# Antibody variants against a Caballeronia PAS/PAC sensor hybrid histidine kinase

Target sequence, which may represent one domain of the kinase: MKKILFVDDSRDTADALRDIASELGHVGAVAYNGASAVDAAASETFDVIFLDLMLPDADGVTVCLEIRKGRSKSARIVALTGSNELIDKSQQCIDEWVLKPLYMDQLERLLS

Starting antibody Fv, heavy and light chains: VH: QVQLVQSGAEVKKPGASVKVSCKASGYNFKNQVMNWMRQAPGQGLEWMGWIIVFRGTTTYADKFQGRVTFTLDTSISTAYMELSRLRSDDTAVYYCARDVVYGPLLVIEYWGQGTLVTVSS VL: DVVMTQSPLSLPVTLGQPASISCRSSQSLLLSNGKNYLHWYLQKPGQSPQLLIYLGSNRASGVPDRFSGSGSGTDFTLKISRVEAEDVGVYYCMQDFEPPNTFGQGTKLEIK

Predicted structure:
Amino acid sequence: MKKILFVDDSRDTADALRDIASELGHVGAVAYNGASAVDAAASETFDVIFLDLMLPDADGVTVCLEIRKGRSKSARIVALTGSNELIDKSQQCIDEWVLKPLYMDQLERLLS
Amino acid sequence: QVQLVQSGAEVKKPGASVKVSCKASGYNFKNQVMNWMRQAPGQGLEWMGWIIVFRGTTTYADKFQGRVTFTLDTSISTAYMELSRLRSDDTAVYYCARDVVYGPLLVIEYWGQGTLVTVSS
Amino acid sequence: DVVMTQSPLSLPVTLGQPASISCRSSQSLLLSNGKNYLHWYLQKPGQSPQLLIYLGSNRASGVPDRFSGSGSGTDFTLKISRVEAEDVGVYYCMQDFEPPNTFGQGTKLEIK
Repeated sequence: MKKILFVDDSRDTADALRDIASELGHVGAVAYNGASAVDAAASETFDVIFLDLMLPDADGVTVCLEIRKGRSKSARIVALTGSNELIDKSQQCIDEWVLKPLYMDQLERLLS
Repeated sequence: QVQLVQSGAEVKKPGASVKVSCKASGYNFKNQVMNWMRQAPGQGLEWMGWIIVFRGTTTYADKFQGRVTFTLDTSISTAYMELSRLRSDDTAVYYCARDVVYGPLLVIEYWGQGTLVTVSS
Repeated sequence: DVVMTQSPLSLPVTLGQPASISCRSSQSLLLSNGKNYLHWYLQKPGQSPQLLIYLGSNRASGVPDRFSGSGSGTDFTLKISRVEAEDVGVYYCMQDFEPPNTFGQGTKLEIK
């Protein structure tokens, strides 16, 4: 059982992923913007954070940096990206990058 | 080339305040954590706290809580440390330093040149 | 606060000989992600500190391979296989496992 935060400005997407995590036997939480993601990650310790890089109030890399200074600093952070654009993955605080949309089999793999 | 350039040495009287600047270049200032340390003459290093540039979130070591303030001016990529109610044991070299990403983790790596603050009557 | 204790505090070494510096923490610095939040810095005379070893055992960029870090949990060691004149300075261990970040007292390495 893992404690998981899903960060995505699409409420339907975040809520669906949380619901799937619950069916898989985990505890899911959601945040719909960068500020609430940082607040959630500071208030409890998450094992895995799925982080949309395109948030309405911040880029996801900036959110990741703040999370790495708080209670959830040991979390595995999986970045969700909406494009094939080149990102310098060696310079980011992210553990893994996954292209959106996140499919069921990928979610099961990332949580196993 | 990451570079942190600090303001010049200062001489202050007890009870005064000092504000040290740290101008950053060679990286995206907004995606950073800025740390502040000090080192009294002949002594070791002491961490004072950090500011996370994105939201200006600060953490201060308890020893400095209530006397120190970290601020930012993102328009000129500059961080500031202000220490108030100075006393003679605040005489030290003050350093700014930024974290660098090593894998998914942050480690303090790039340091400014230091700013000597002397507090004497 | 996590207390960091270094030994020795003064380390005179013959040029070309090995050197070893011990750092002990008042609590484990090993986090659930398998990483030790312990770093080594060198402050050469008149200079700002420079990073040597991060996360217990990883050399920072440009650091010669005669420097090595080892240990886990509460006990850490920095070794220099062959001391050179440029290695003179004060060595600090530092933890960022939990705020406040804390440094050891420093070990002054000198050529005798």

The site centres on a target helix bearing Thr62, Leu65, Glu66, Arg68 and Lys69. In the starting design, heavy Val33, Trp50, Ile52 and Leu106 surround target Lys69, and heavy Asp99 pairs with its charge. CDR-H3 also reaches the target loop from Gln92 to Asp95, while the light chain meets another loop at target Lys73 and Ser74.

Residues are numbered sequentially along each chain. All structures and effects on binding are computed predictions, and none has been measured.

## CDR-H3 and its neighbours

In round 1, the variant combining heavy Q32S and L105Q shows a gain in predicted affinity over the start. Position 32, in CDR-H1, only grazes target Leu65 with either side chain. In CDR-H3, Leu105 has no stable partner, whereas Gln105 hydrogen-bonds to the backbone of target Lys73. Heavy Arg55 loses its bond to the backbone of target Ala35. The glutamine's new bond is a plausible source of the gain, but the two edits are not tested separately. Both are carried forward.

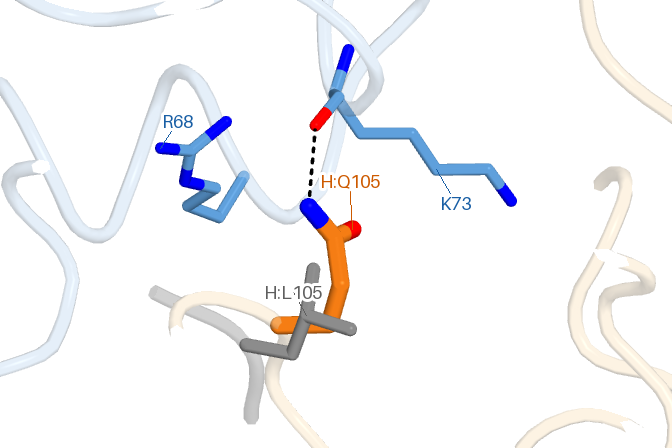
Heavy L105Q beside target Arg68 and Lys73, with the old side chain in gray, the new one in orange and target residues in blue. The close-ups each come from a single predicted structure, whose polar contacts are dashed; the text follows the consensus of the predictions, so the two can differ.

Engineered into the running best in round 2, heavy P104H tightens predicted binding and is kept. Histidine preserves proline's backbone hydrogen bond to target Arg68 and its contact with Asp95. It trades packing against target Arg68 and Cys93 for hydrogen bonds to the backbone of Gln92 and Ile94. The benefit could come from these bonds or from freeing CDR-H3 of proline's rigid ring.

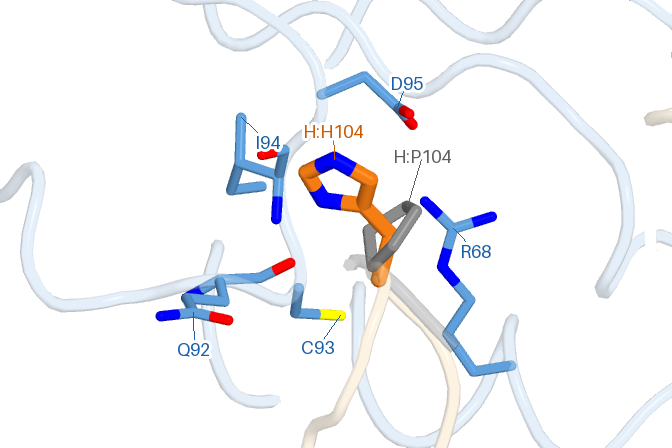
Heavy P104H with target Arg68 and the loop from Gln92 to Asp95.

With heavy H104K in round 3, modelled binding is essentially unaffected, and His104 stays. Lysine holds the backbone bond to target Arg68 but gives up the contacts with Gln92, Ile94 and Asp95. Meanwhile, heavy Arg55 switches its salt bridge from target Glu66 to Asp39. Histidine's loop contacts thus appear dispensable, which suggests that replacing proline matters more than those particular bonds.

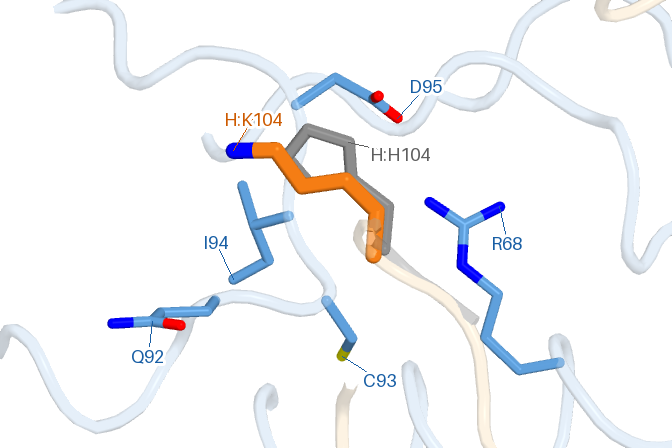
Heavy H104K with target Arg68 and the loop from Gln92 to Asp95.

The round 4 variant, heavy L106F, shows a loss of predicted affinity. Both side chains rest against target Leu65, Arg68 and Lys69, but heavy Asn31 now loses its hydrogen bond to target Thr62 and contacts Leu65 instead. The larger, stiffer ring may alter how the antibody sits on the helix.

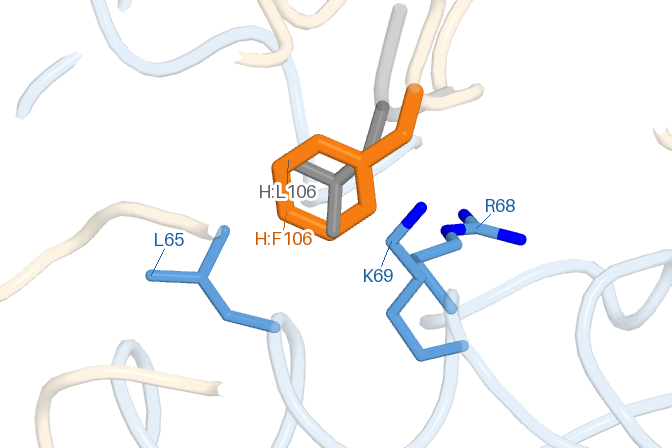
Heavy L106F against target Leu65, Arg68 and Lys69.

Introduced together in round 5, heavy H104Y and Q105W greatly loosen predicted binding. In the running best, these positions hydrogen-bond to target Arg68, Lys73, Gln92 and Ile94. The variant cannot be placed reliably on the target, so its contacts are unknown. Adjacent bulky aromatics may crowd this part of the site, though neither edit can be blamed alone.

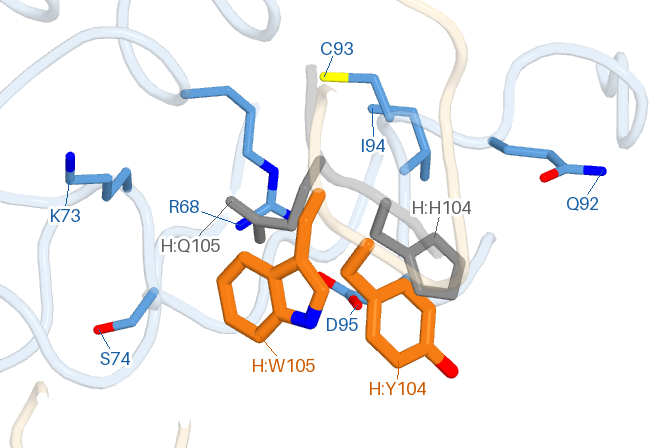
Heavy H104Y and Q105W with target Arg68, Lys73, Ser74 and the loop from Gln92 to Asp95.

With light D96Q in round 6, computed binding suffers. This CDR-L3 position makes a backbone hydrogen bond to target Lys73 before and after the edit, so the contacts do not explain the loss. One possibility is that aspartate's negative charge complements the nearby target lysines in a way that neutral glutamine cannot.

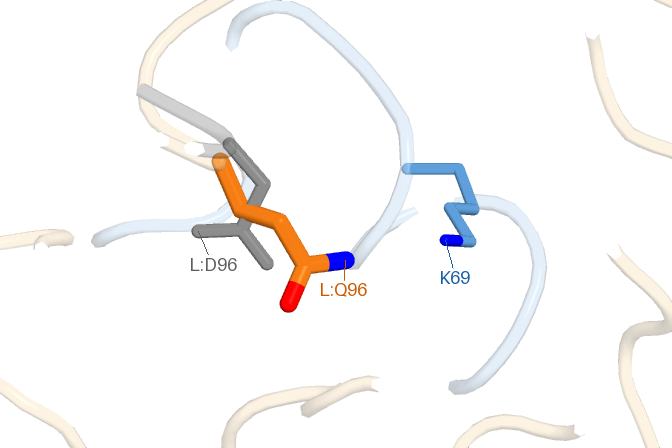
Light D96Q near target Lys69.

In round 7, the heavy L106M variant is on a par with the running best in predicted affinity and is not adopted. Methionine maintains leucine's packing against target Leu65 and Lys69 but loses that against Arg68. Taken with the phenylalanine result, this suggests that the helix accommodates an aliphatic or flexible hydrophobic side chain more readily than a ring.

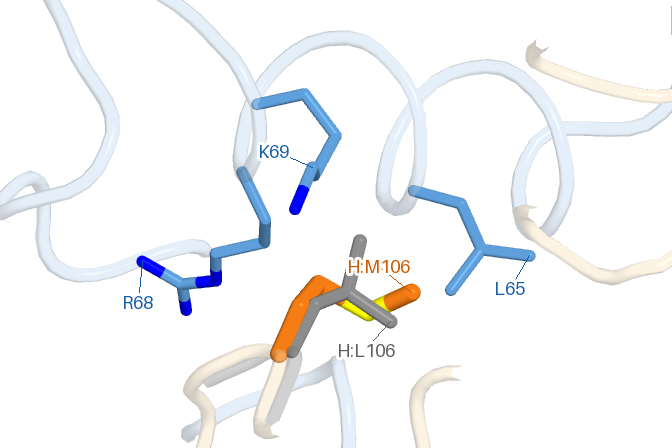
Heavy L106M against target Leu65, Arg68 and Lys69.

Built into the running best in round 8, heavy G103N preserves predicted binding. Glycine and asparagine both only skim target Gln92. Elsewhere, heavy Thr57 gains a hydrogen bond to target Glu66 as heavy Arg55 stops packing against it. The added amide seems to find little to engage at this point in CDR-H3, and Gly103 is retained.

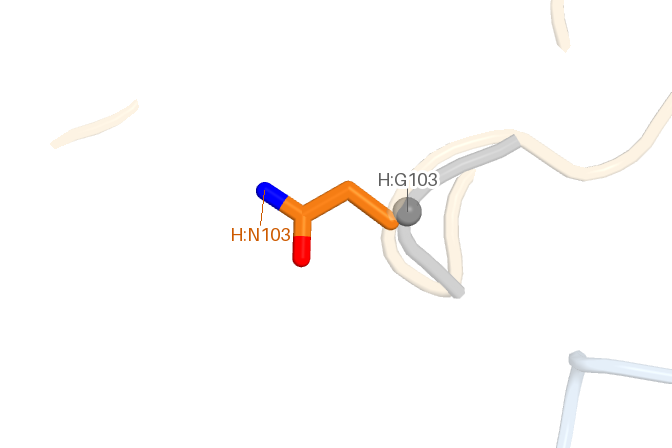
Heavy G103N, with no target residue close enough to be drawn.

## The central helix and its flanking loops

As for heavy I52A in round 9, predicted binding is about unchanged, and Ile52 stays. This CDR-H2 isoleucine lies against target Glu66 and Lys69, while alanine reaches only Glu66. Heavy Asn35 gains a hydrogen bond to target Lys69, and heavy Arg55 exchanges its packing on target Glu66 for contact with Ala35 and a salt bridge to Asp39. These adjustments may offset the lost hydrophobic surface.

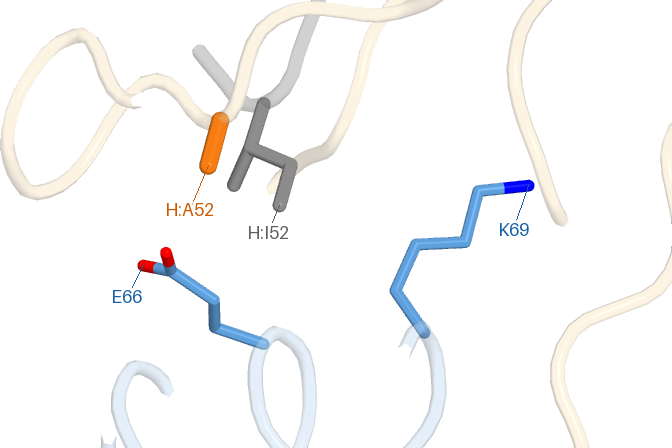
Heavy I52A beside target Glu66 and Lys69.

The round 10 variant, heavy V101I with H104W, shows a large loss of predicted affinity. Isoleucine keeps valine's contacts with target Gln92 and Cys93 and also reaches Leu65. Tryptophan retains the backbone bond to target Arg68 and lies against Ile94 and Asp95, but histidine's hydrogen bonds to the loop disappear. Since lysine sheds those bonds without penalty, excess bulk is a likelier cause, at either or both of these CDR-H3 positions.

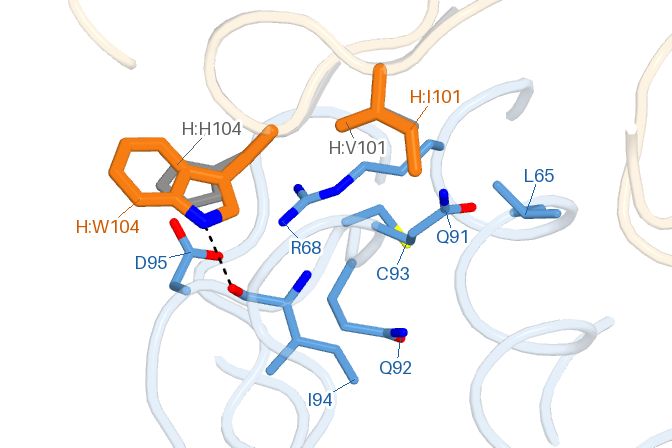
Heavy V101I and H104W with target Leu65, Arg68 and residues Gln91 to Asp95.

Added to the running best in round 11, heavy Q105Y and light F97Y sharply weaken modelled binding. Heavy Tyr105 finds no lasting contact in place of glutamine's bond to the backbone of target Lys73. Light position 97 keeps its own backbone bond to that lysine. New hydrogen bonds, from heavy Thr57 to target Glu66 and from the heavy Gly103 backbone to target Gln92, do not make up the difference. Losing the glutamine is the more visible explanation, but a cost from the light-chain hydroxyl cannot be excluded.

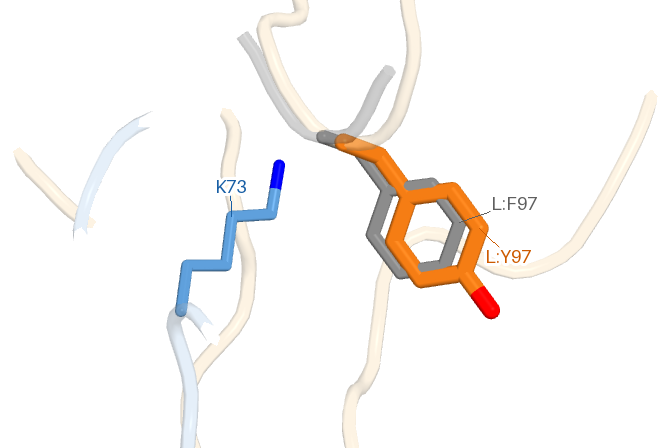
Light F97Y beside target Lys73.

With heavy R55K and light L31I in round 12, predicted binding declines. Heavy Arg55, in CDR-H2, packs against target Glu66 and forms a salt bridge with it, whereas lysine merely brushes target Ala35 and Glu66. In CDR-L1, isoleucine covers target Lys73 and Ser74 as leucine does. Positive charge alone may not replace arginine's reach and broad guanidinium group, although the paired edit leaves the cause open.

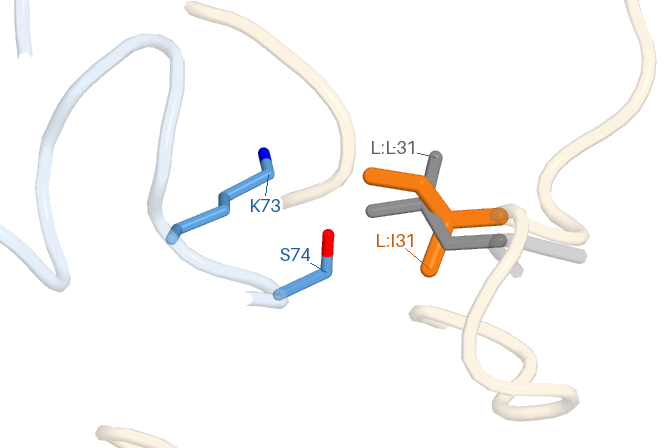
Light L31I against target Lys73 and Ser74.

In round 13, the heavy D99E variant roughly matches the running best in predicted affinity. The salt bridge from this CDR-H3 position to target Lys69 persists, and the longer glutamate also packs against the lysine. A negative charge seems to serve equally well at either length. Asp99 remains in place.

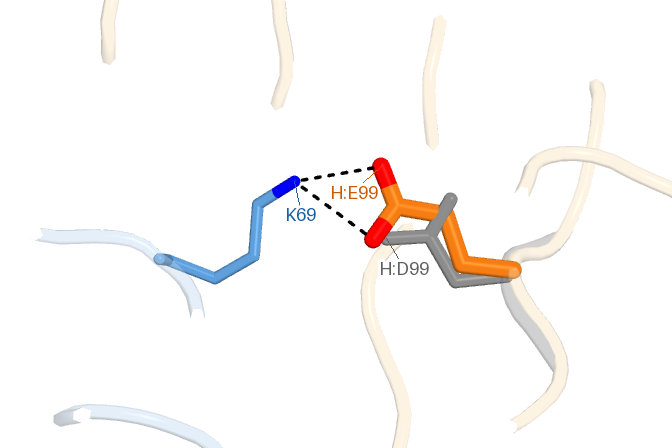
Heavy D99E beside target Lys69.

## CDR-H2 against the helix

Engineered into the running best in round 14, heavy R55G loosens predicted binding. The salt bridge and packing with target Glu66 vanish, leaving glycine in marginal contact with Thr62. Heavy Phe54 gains contact with target Asp59 and heavy Thr57 bonds to target Glu66, but heavy Asn31 and Ile52 lose their holds on target Thr62 and Lys69, respectively. This single edit shows that the arginine contributes to the prediction, probably through its own contacts and perhaps by steadying its neighbours.

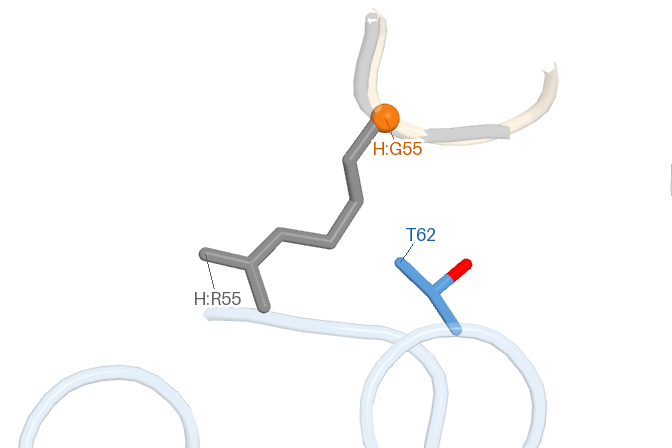
Heavy R55G near target Thr62, with the old binder laid onto the new pose.

With heavy F54G in round 15, predicted binding improves greatly, and the edit is carried forward. Phenylalanine rests on target Thr62, which glycine scarcely reaches. With the ring gone, heavy Arg55 packs against target Ala58 and Thr62 instead of Glu66, while keeping its salt bridge to that glutamate. Heavy Asn31 gains contact with target Val61, and heavy Ile52 loses contact with target Lys69. The ring may have obstructed a better position for the arginine, or glycine may let CDR-H2 adopt a more suitable turn.

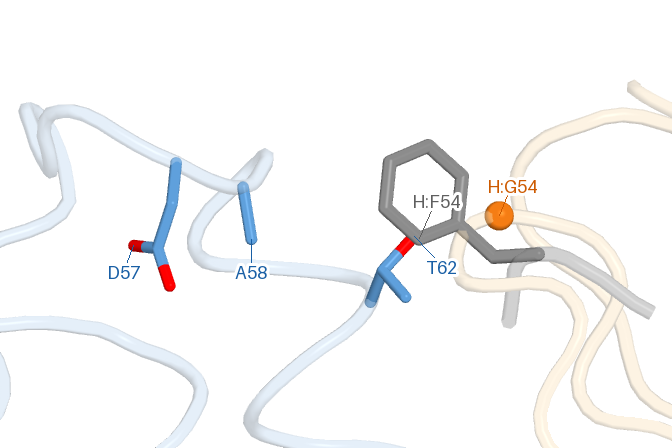
Heavy F54G with target Asp57, Ala58 and Thr62.

The round 16 variant, heavy R55L with light F97Y, loses predicted affinity against the new running best. Leucine lies against target Thr62 and Glu66 but lacks arginine's salt bridge and its contact with Ala58. Light Tyr97 again preserves the backbone bond to target Lys73. Heavy Val101 gains contact with target Cys93, and heavy His104 swaps a hydrogen bond to target Asp95 for one to the Ile94 backbone. A cost from losing the salt bridge would fit the other position 55 variants, though F97Y is never tested alone.

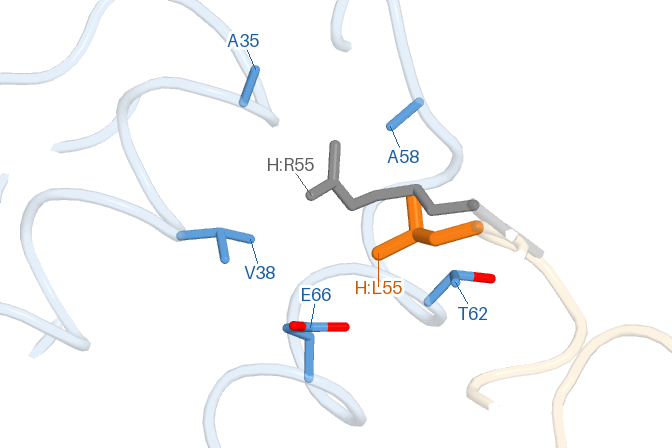
Heavy R55L with target Ala35, Val38, Ala58, Thr62 and Glu66.

Placed in the running best in round 17, heavy W50Y preserves computed binding and is not adopted. Tyrosine packs against target Lys69 as tryptophan does. Heavy Asn35 gains a hydrogen bond to that lysine, while heavy His104 loses one to target Asp95. Either aromatic ring appears able to cover the lysine's hydrocarbon stem.

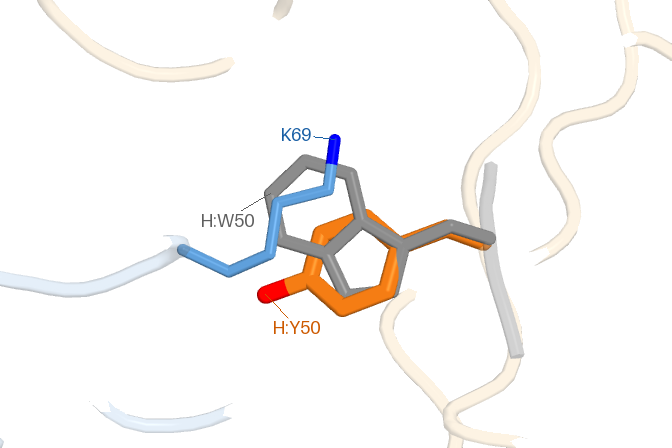
Heavy W50Y beside target Lys69.

## The interface as a whole

The best design overall is the round 15 variant, carrying heavy Q32S, F54G, P104H and L105Q with an unchanged light chain. It is predicted to bind far better than the start, and its interface is modelled with confidence.

Final sequence: VH: QVQLVQSGAEVKKPGASVKVSCKASGYNFKNSVMNWMRQAPGQGLEWMGWIIVGRGTTTYADKFQGRVTFTLDTSISTAYMELSRLRSDDTAVYYCARDVVYGHQLVIEYWGQGTLVTVSS VL: DVVMTQSPLSLPVTLGQPASISCRSSQSLLLSNGKNYLHWYLQKPGQSPQLLIYLGSNRASGVPDRFSGSGSGTDFTLKISRVEAEDVGVYYCMQDFEPPNTFGQGTKLEIK

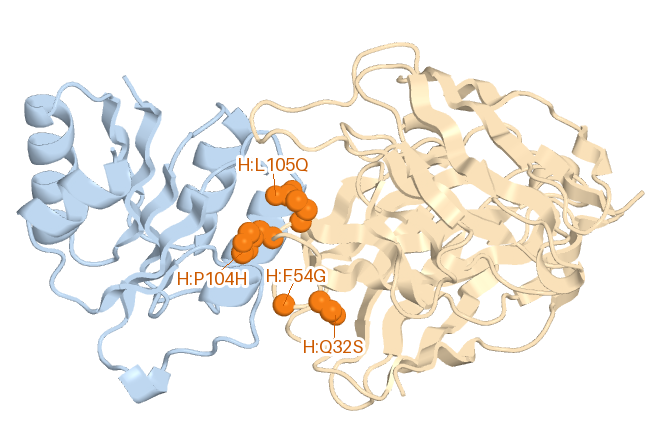
The whole final complex, with the target in pale blue, the binder in pale orange and the side chains that differ from the start as orange spheres.

The predictions favor a binder that surrounds target Lys69 with hydrophobic packing and a negative charge. Heavy position 99 accepts aspartate or glutamate, position 50 tryptophan or tyrosine, and position 106 leucine or methionine. Along the same helix, they favor glycine at heavy 54 beside arginine at heavy 55, which lies across target Ala58 and Thr62 and pairs with Glu66. Heavy 52 tolerates alanine, and heavy 103 tolerates asparagine.

At the flanking loops, the predictions favor histidine or lysine over proline at heavy 104. Glutamine at heavy 105, introduced together with heavy Ser32, supplies a polar partner for the backbone of target Lys73. The light chain holds that lysine through packing by Leu31 and Tyr37 and backbone bonds from Asp96 and Phe97, with aspartate preferred to glutamine at 96.

The changes to avoid, on these predictions, are replacing heavy Arg55, placing phenylalanine at heavy 54 or 106, and putting large aromatics at heavy 104 or 105, although that last warning rests on paired edits. This target appears to favor complementary charges and room for neighbouring side chains to settle over added bulk.